# Changing side chains in a minibinder against glutaredoxin

The target was a glutaredoxin from Pseudomonadota.

Target sequence: MQFEVYSSGRCPFCLLARRLLNQRGYPFAEYAVDREPGLRAEMEQRAAGRSSVPQIFLGDTHIGGFDELQAMDSNGQLARLASEAGLEAPTDNASG

Starting binder sequence: SREIRLMMRDFIVKLGRQVGLDVAEEDADEVIYKAVNRGVPVARAIREVVEPRGGGKLVEKLMEPRHLLVLNAIAEEIKAAEQ

In silico complex, binder last:
Amino acid sequence: MQFEVYSSGRCPFCLLARRLLNQRGYPFAEYAVDREPGLRAEMEQRAAGRSSVPQIFLGDTHIGGFDELQAMDSNGQLARLASEAGLEAPTDNASG
Amino acid sequence: SREIRLMMRDFIVKLGRQVGLDVAEEDADEVIYKAVNRGVPVARAIREVVEPRGGGKLVEKLMEPRHLLVLNAIAEEIKAAEQ
Repeated sequence: MQFEVYSSGRCPFCLLARRLLNQRGYPFAEYAVDREPGLRAEMEQRAAGRSSVPQIFLGDTHIGGFDELQAMDSNGQLARLASEAGLEAPTDNASG
Repeated sequence: SREIRLMMRDFIVKLGRQVGLDVAEEDADEVIYKAVNRGVPVARAIREVVEPRGGGKLVEKLMEPRHLLVLNAIAEEIKAAEQ
């Protein structure tokens, strides 16, 4: 199980989402909705009709866009979610 | 780095449009130059370039904290790529 990021070119919040996931050491697949036919429709279906990028998932769990990802990271929920999904825990991000 | 500069330019123009401000591409490029090459804080660069050209109070809406977060991050990526 890994993170999945729907993105497009010249997308500032997609850049921020990638930066956050990379900083935490979480691998992710990236789906460029502006380069592959059908990906935007797939994203919209999985994201309950949302059409904006980025849209971030972990398995079947819809995290949301960058704001939601950042909030989950800041309150420790992202690390907990990733651990429950069997991803490698970050070395210095232990919750109290 | 040219791709990242274009991303920043397009984002500044888009943010302007969202608040009803027509930011010219050349003005957005000047903001980027000030922020990346001259080390001017992004918020100051926007005020110096955009406010005199009809931005007025709309410049403050363009500079909401989450917008500045993104703009600062992009500027850092440009600096890192061009070292």

All structures and binding effects here were computed rather than measured, and they may be mistaken.

## V70F

The first mutant put phenylalanine in place of binder V70, a helix 5 residue that rested against target P12, F13 and L16. The V70F change was predicted to hurt binding severely. The mutant could not be placed reliably on the target, perhaps because the ring needed more room than the site offered. The starting design remained the template, the best design so far and the basis of the next mutant.

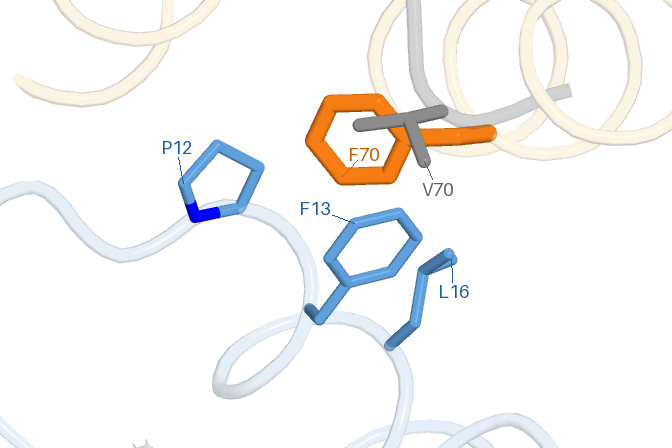
Binder V70F beside target P12, F13 and L16, with the old side chain in gray, the new one in orange and target residues in blue. Throughout, dashed lines are the polar contacts of just the one model drawn; the description keeps to bonds found in a majority of the models.

## E26S and V70A

Binder E26, on helix 2 and without a lasting target contact, became serine, while V70, against target P12, F13 and L16, became alanine. Against the template, this variant won on predicted affinity and took its place.

S26 formed no stable contact either. A70 touched target F13 and L16, and two nearby binder residues gained contacts: L69 with target F66, and A73 with target R19. The smaller side chain may have let helix 5 settle closer, although neither change was tested alone.

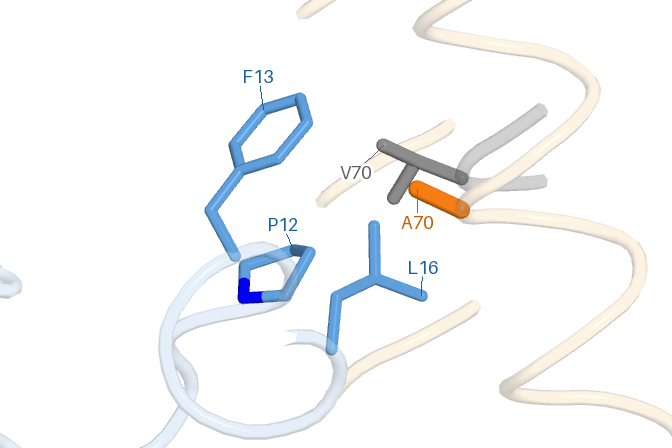
Binder V70A with target P12, F13 and L16.

## L6W and F11Y

On binder helix 1, L6, which lay against target R10, became tryptophan, and F11, which touched target P12 and F13, became tyrosine. Modelling the pair suggested poorer binding, so the template was kept.

W6 only grazed target R10, Y11 held target P12 but not F13, and binder A70 lost target L16. The two larger side chains may have disturbed a close fit, but their effects could not be separated.

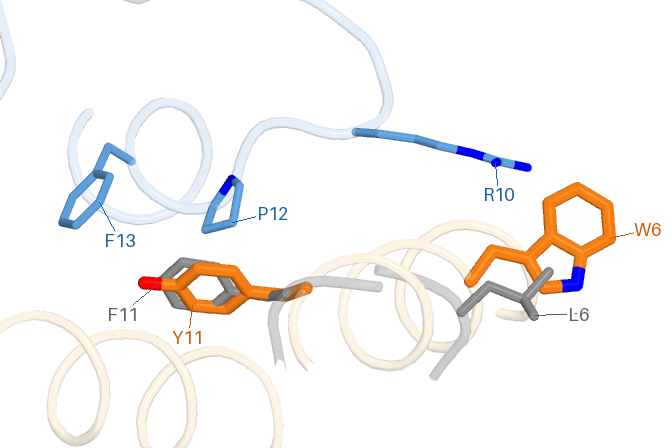
Binder L6W and F11Y with target R10, P12 and F13.

## G54Y

Tyrosine replaced binder G54, a helix 3 residue with no persistent contact with the target. The G54Y change was predicted to help binding, and it joined E26S and V70A in the template.

Y54 did not engage the target either, although binder M7 gained a contact with target C11. An indirect effect on the binder's fold was possible, but the contacts offered no clear explanation.

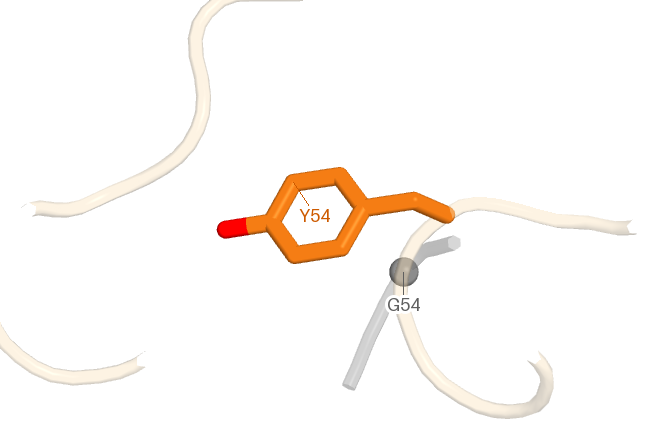
Binder G54Y, with no target residue near enough to be drawn.

## F11L and E76R

Binder F11, against target P12 and F13, became leucine. On helix 5, E76, which formed a salt bridge with target R19 in this template, became arginine. The variant lost heavily on predicted affinity and was set aside.

L11 reached only target P12, R76 brought a positive charge close to target R19, and a salt bridge between binder E3 and target R10 disappeared. Reduced packing and charge repulsion could both have contributed.

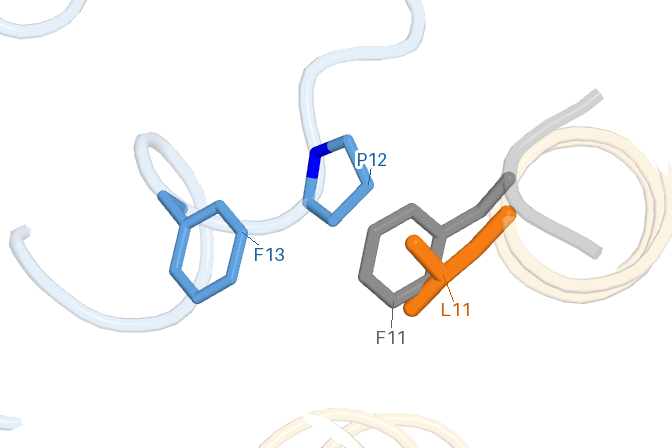
Binder F11L with target P12 and F13.

## M7V and A70Y

Binder M7, which reached from helix 1 to target R10, C11, P12 and L15, became valine. A70, which in this template touched only target L16, became tyrosine. The calculation suggested far poorer binding, and neither change was kept.

No dependable arrangement of the complex emerged. Tyrosine may have crowded the site as phenylalanine seemed to, and valine lacks methionine's reach, so either change could have been responsible.

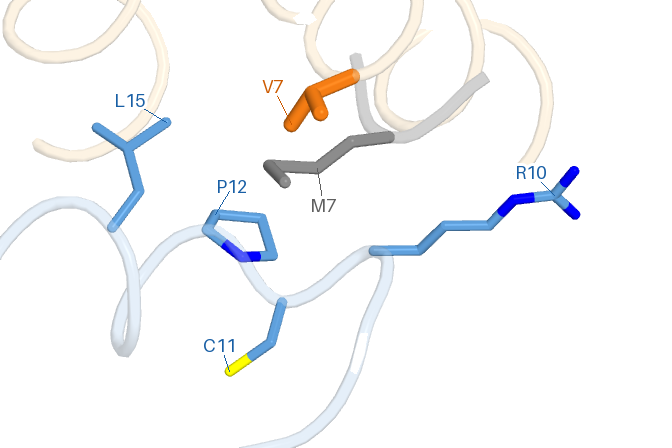
Binder M7V with target R10, C11, P12 and L15.

## A70D

Aspartate replaced binder A70, whose methyl group sat against target L16. The A70D change was predicted to hurt binding badly, leaving the template as it was.

The model found no convincing placement for this mutant. A carboxylate is costly to remove from water, and the largely nonpolar surroundings probably offered little in return.

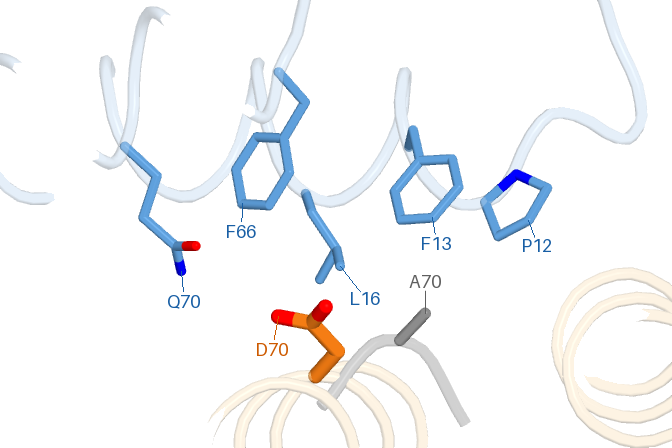
Binder A70D with target P12, F13, L16, F66 and Q70.

## L21E

Binder L21, a loop residue with no regular partner on the target, became glutamate. The L21E variant roughly tied with the template on predicted affinity and was not carried forward.

E21 also stayed out of the interface. Unlike the charge introduced at position 70, this one could presumably remain in water.

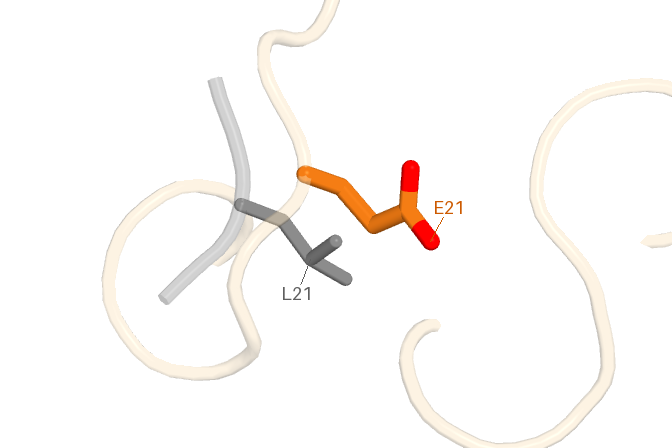
Binder L21E, with no target residue close enough to show.

## A70G

This mutant removed the methyl group with which binder A70 touched target L16. Modelling A70G suggested much poorer binding, so alanine stayed.

G70 made only faint contact with target L16. Binder E3 also lost its salt bridge to target R10, and binder F11 lost target F13. Glycine probably left a gap, and its flexibility may have loosened the helix as well.

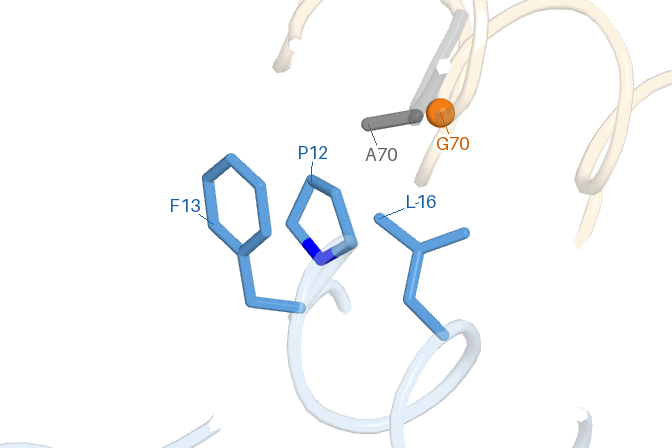
Binder A70G with target P12, F13 and L16.

## D10E and F11L

Binder D10, salt-bridged to target R10, became glutamate, and its helix 1 neighbour F11, against target P12 and F13, became leucine. Together the changes were predicted to hurt binding, and both were dropped.

E10 kept the salt bridge and added packing against target R10, while L11 again missed target F13. That missing contact was a plausible cause, since both mutants containing F11L fell behind, but F11L was never tested alone.

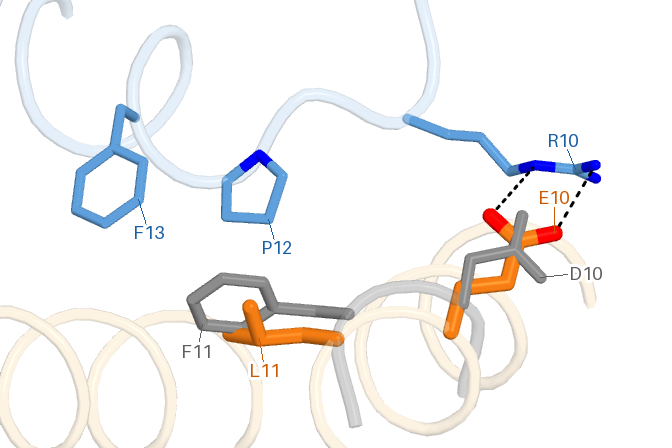
Binder D10E and F11L with target R10, P12 and F13.

## F11Y

Here the only change was a hydroxyl added to binder F11, the ring lying against target P12 and F13. The F11Y variant lost to the template by a wide margin on predicted affinity and was discarded.

Y11 retained only target P12, while binder M7 lost target C11 and binder A70 lost target L16. The hydroxyl may have lacked room or a hydrogen-bond partner, shifting the binder. The milder loss alongside L6W came on an earlier template, so it did not establish that tryptophan compensated.

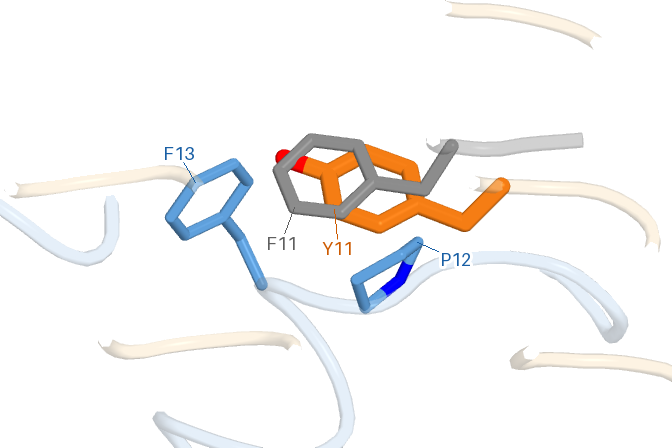
Binder F11Y with target P12 and F13.

## I4L

Binder I4, on helix 1 and without a consistent target contact, became its isomer leucine. The calculation for I4L suggested better binding, and this mutant became the template.

L4 just brushed target L15, while binder I74 lost its contact with that residue, so the contacts hardly accounted for the gain. Leucine generally suits a helix better than β-branched isoleucine, and it may have steadied the one carrying M7 and F11.

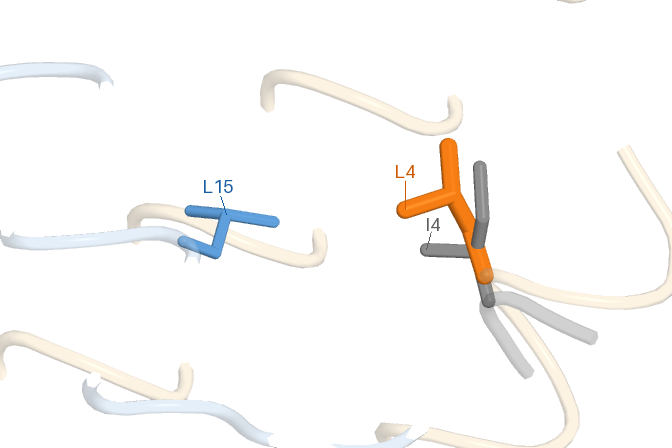
Binder I4L with target L15.

## I74F

Phenylalanine replaced binder I74, a helix 5 residue resting on target P12. The I74F change was predicted to weaken binding greatly, and isoleucine was retained.

F74 touched both P12 and L15 of the target, but binder M7 lost target C11 and P12, and binder E3 lost its salt bridge to target R10. The ring seemed to gain its extra contact by displacing helix 1.

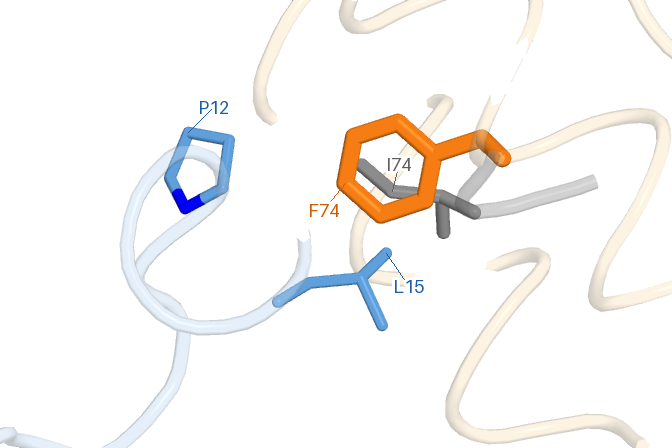
Binder I74F with target P12 and L15.

## A70L

Binder A70, in contact with target L16, became leucine. Against the template, the A70L variant fell far behind on predicted affinity and was not kept.

L70 reached target P12, F13 and L16, as the original valine had, but binder F11 lost target F13 and binder I74 lost target P12. The added bulk probably acted as a wedge, holding other side chains away from the target.

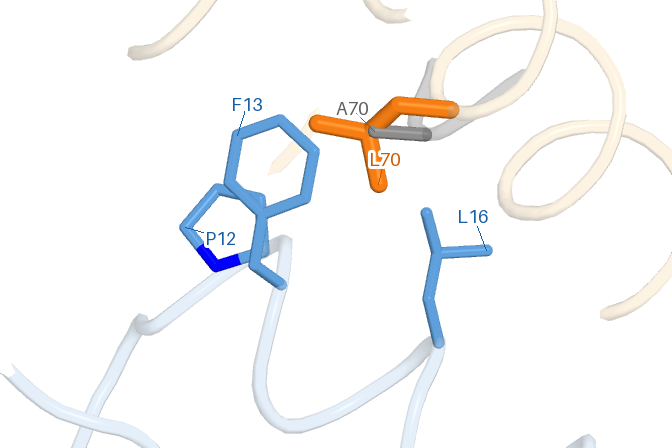
Binder A70L with target P12, F13 and L16.

## R66F

Binder R66, on helix 5, lay against target F13 and formed a salt bridge with target D67. It was changed to phenylalanine. Modelling R66F suggested essentially unchanged binding, so the template kept arginine.

The new ring touched target F13, F66, D67 and Q70. This broader packing may have made up for the lost salt bridge.

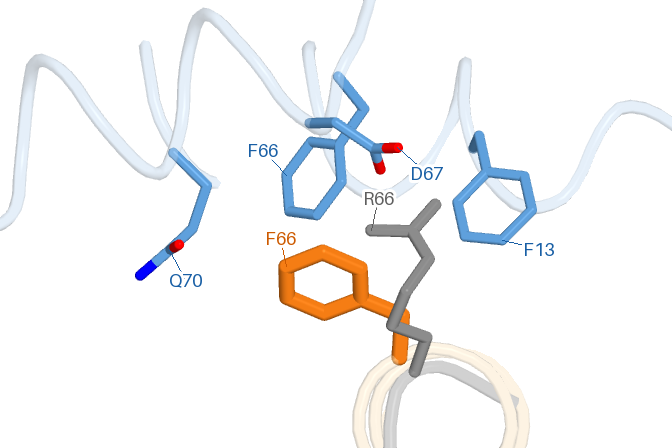
Binder R66F with target F13, F66, D67 and Q70.

## F11V

Valine replaced binder F11, which spanned target P12 and F13. The F11V change was predicted to hurt binding sharply and was rejected.

V11 touched only target P12. Binder I74 lost that same proline, and binder E3 lost its salt bridge to target R10. Valine was probably too short to fill the ring's space, and like leucine and tyrosine it missed target F13.

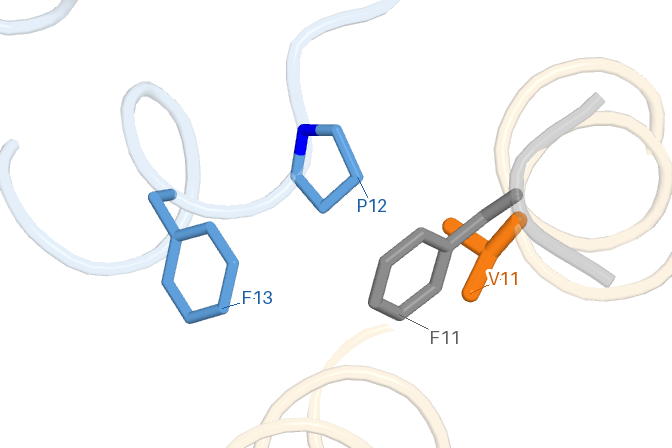
Binder F11V with target P12 and F13.

## M63S

Binder M63, on helix 4 and without sustained target contact, became serine. The M63S variant came out about level on predicted affinity, and the template stood.

S63 found no lasting partner on the target either, which probably explained why a smaller, more polar side chain mattered so little.

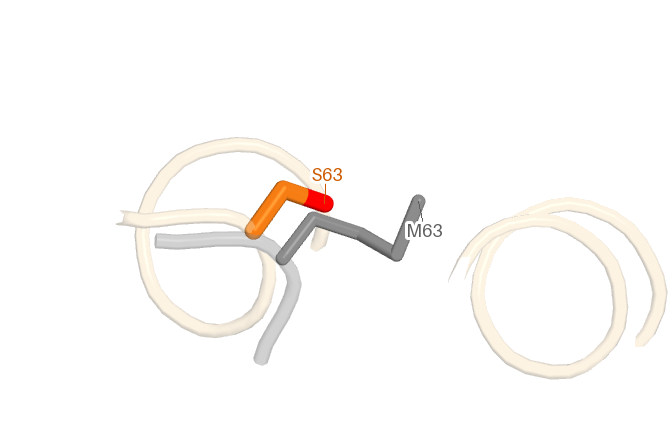
Binder M63S, with no target residue within drawing range.

## A70W

Tryptophan replaced binder A70 next to target L16. The calculation for A70W suggested far poorer binding, and the template was unchanged.

As with the other mutants carrying an aromatic residue here, the binder's position on the target was left uncertain. The indole was most likely too large for the space.

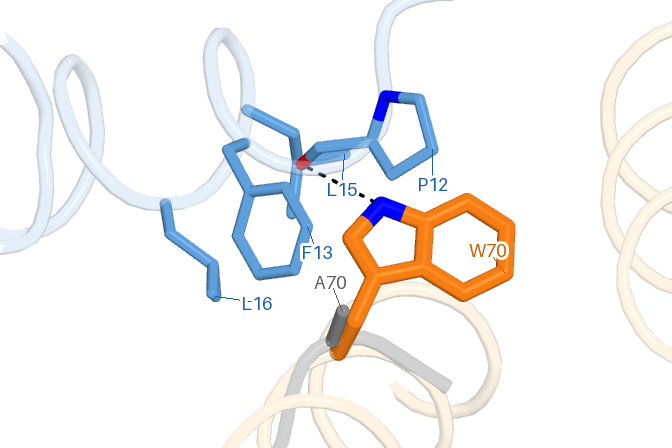
Binder A70W with target P12, F13, L15 and L16.

## The design with I4L, E26S, G54Y and V70A

The best design overall carried I4L, E26S, G54Y and V70A. It was predicted to bind far better than the starting design, and its interface was modelled with confidence.

Final binder sequence: SRELRLMMRDFIVKLGRQVGLDVAESDADEVIYKAVNRGVPVARAIREVVEPRYGGKLVEKLMEPRHLLALNAIAEEIKAAEQ

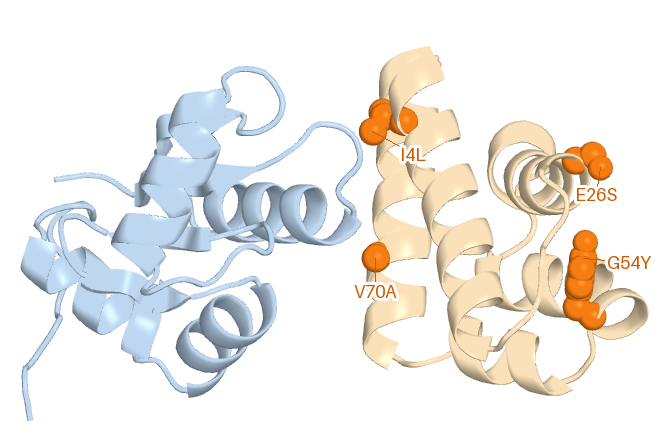
The whole final complex, with the target in pale blue, the binder in pale orange and the side chains that differ from the start as orange spheres.

## What this target wants from a binder

The predictions favored binder helices 1 and 5 fitted closely around target P12, F13, L15 and L16, with complementary charges nearby. On helix 1, M7 spanned target R10, C11, P12 and L15, while L6 and the acidic E3 and D10 engaged target R10. Binder position 11 favored phenylalanine, the only residue tried there that touched both target P12 and F13.

On helix 5, position 70 favored alanine: mutants with glycine, aspartate, leucine or an aromatic residue were all predicted to bind far worse. Isoleucine suited position 74 much better than phenylalanine. Binder L69 covered target L16 and F66, and A73 and the acidic E77 met target R19, although these three were never varied. Binder position 66 accepted either arginine or phenylalanine. Outside the main contacts, the predictions preferred leucine at position 4 and tyrosine at position 54, for reasons that remained unclear.

The predictions argued against bulk, negative charge or glycine at binder position 70, a smaller or hydroxylated side chain at position 11 and, less certainly, a positive charge facing target R19. They favored side chains that let both helices sit against the target together over larger ones that gained contacts at their neighbours' expense.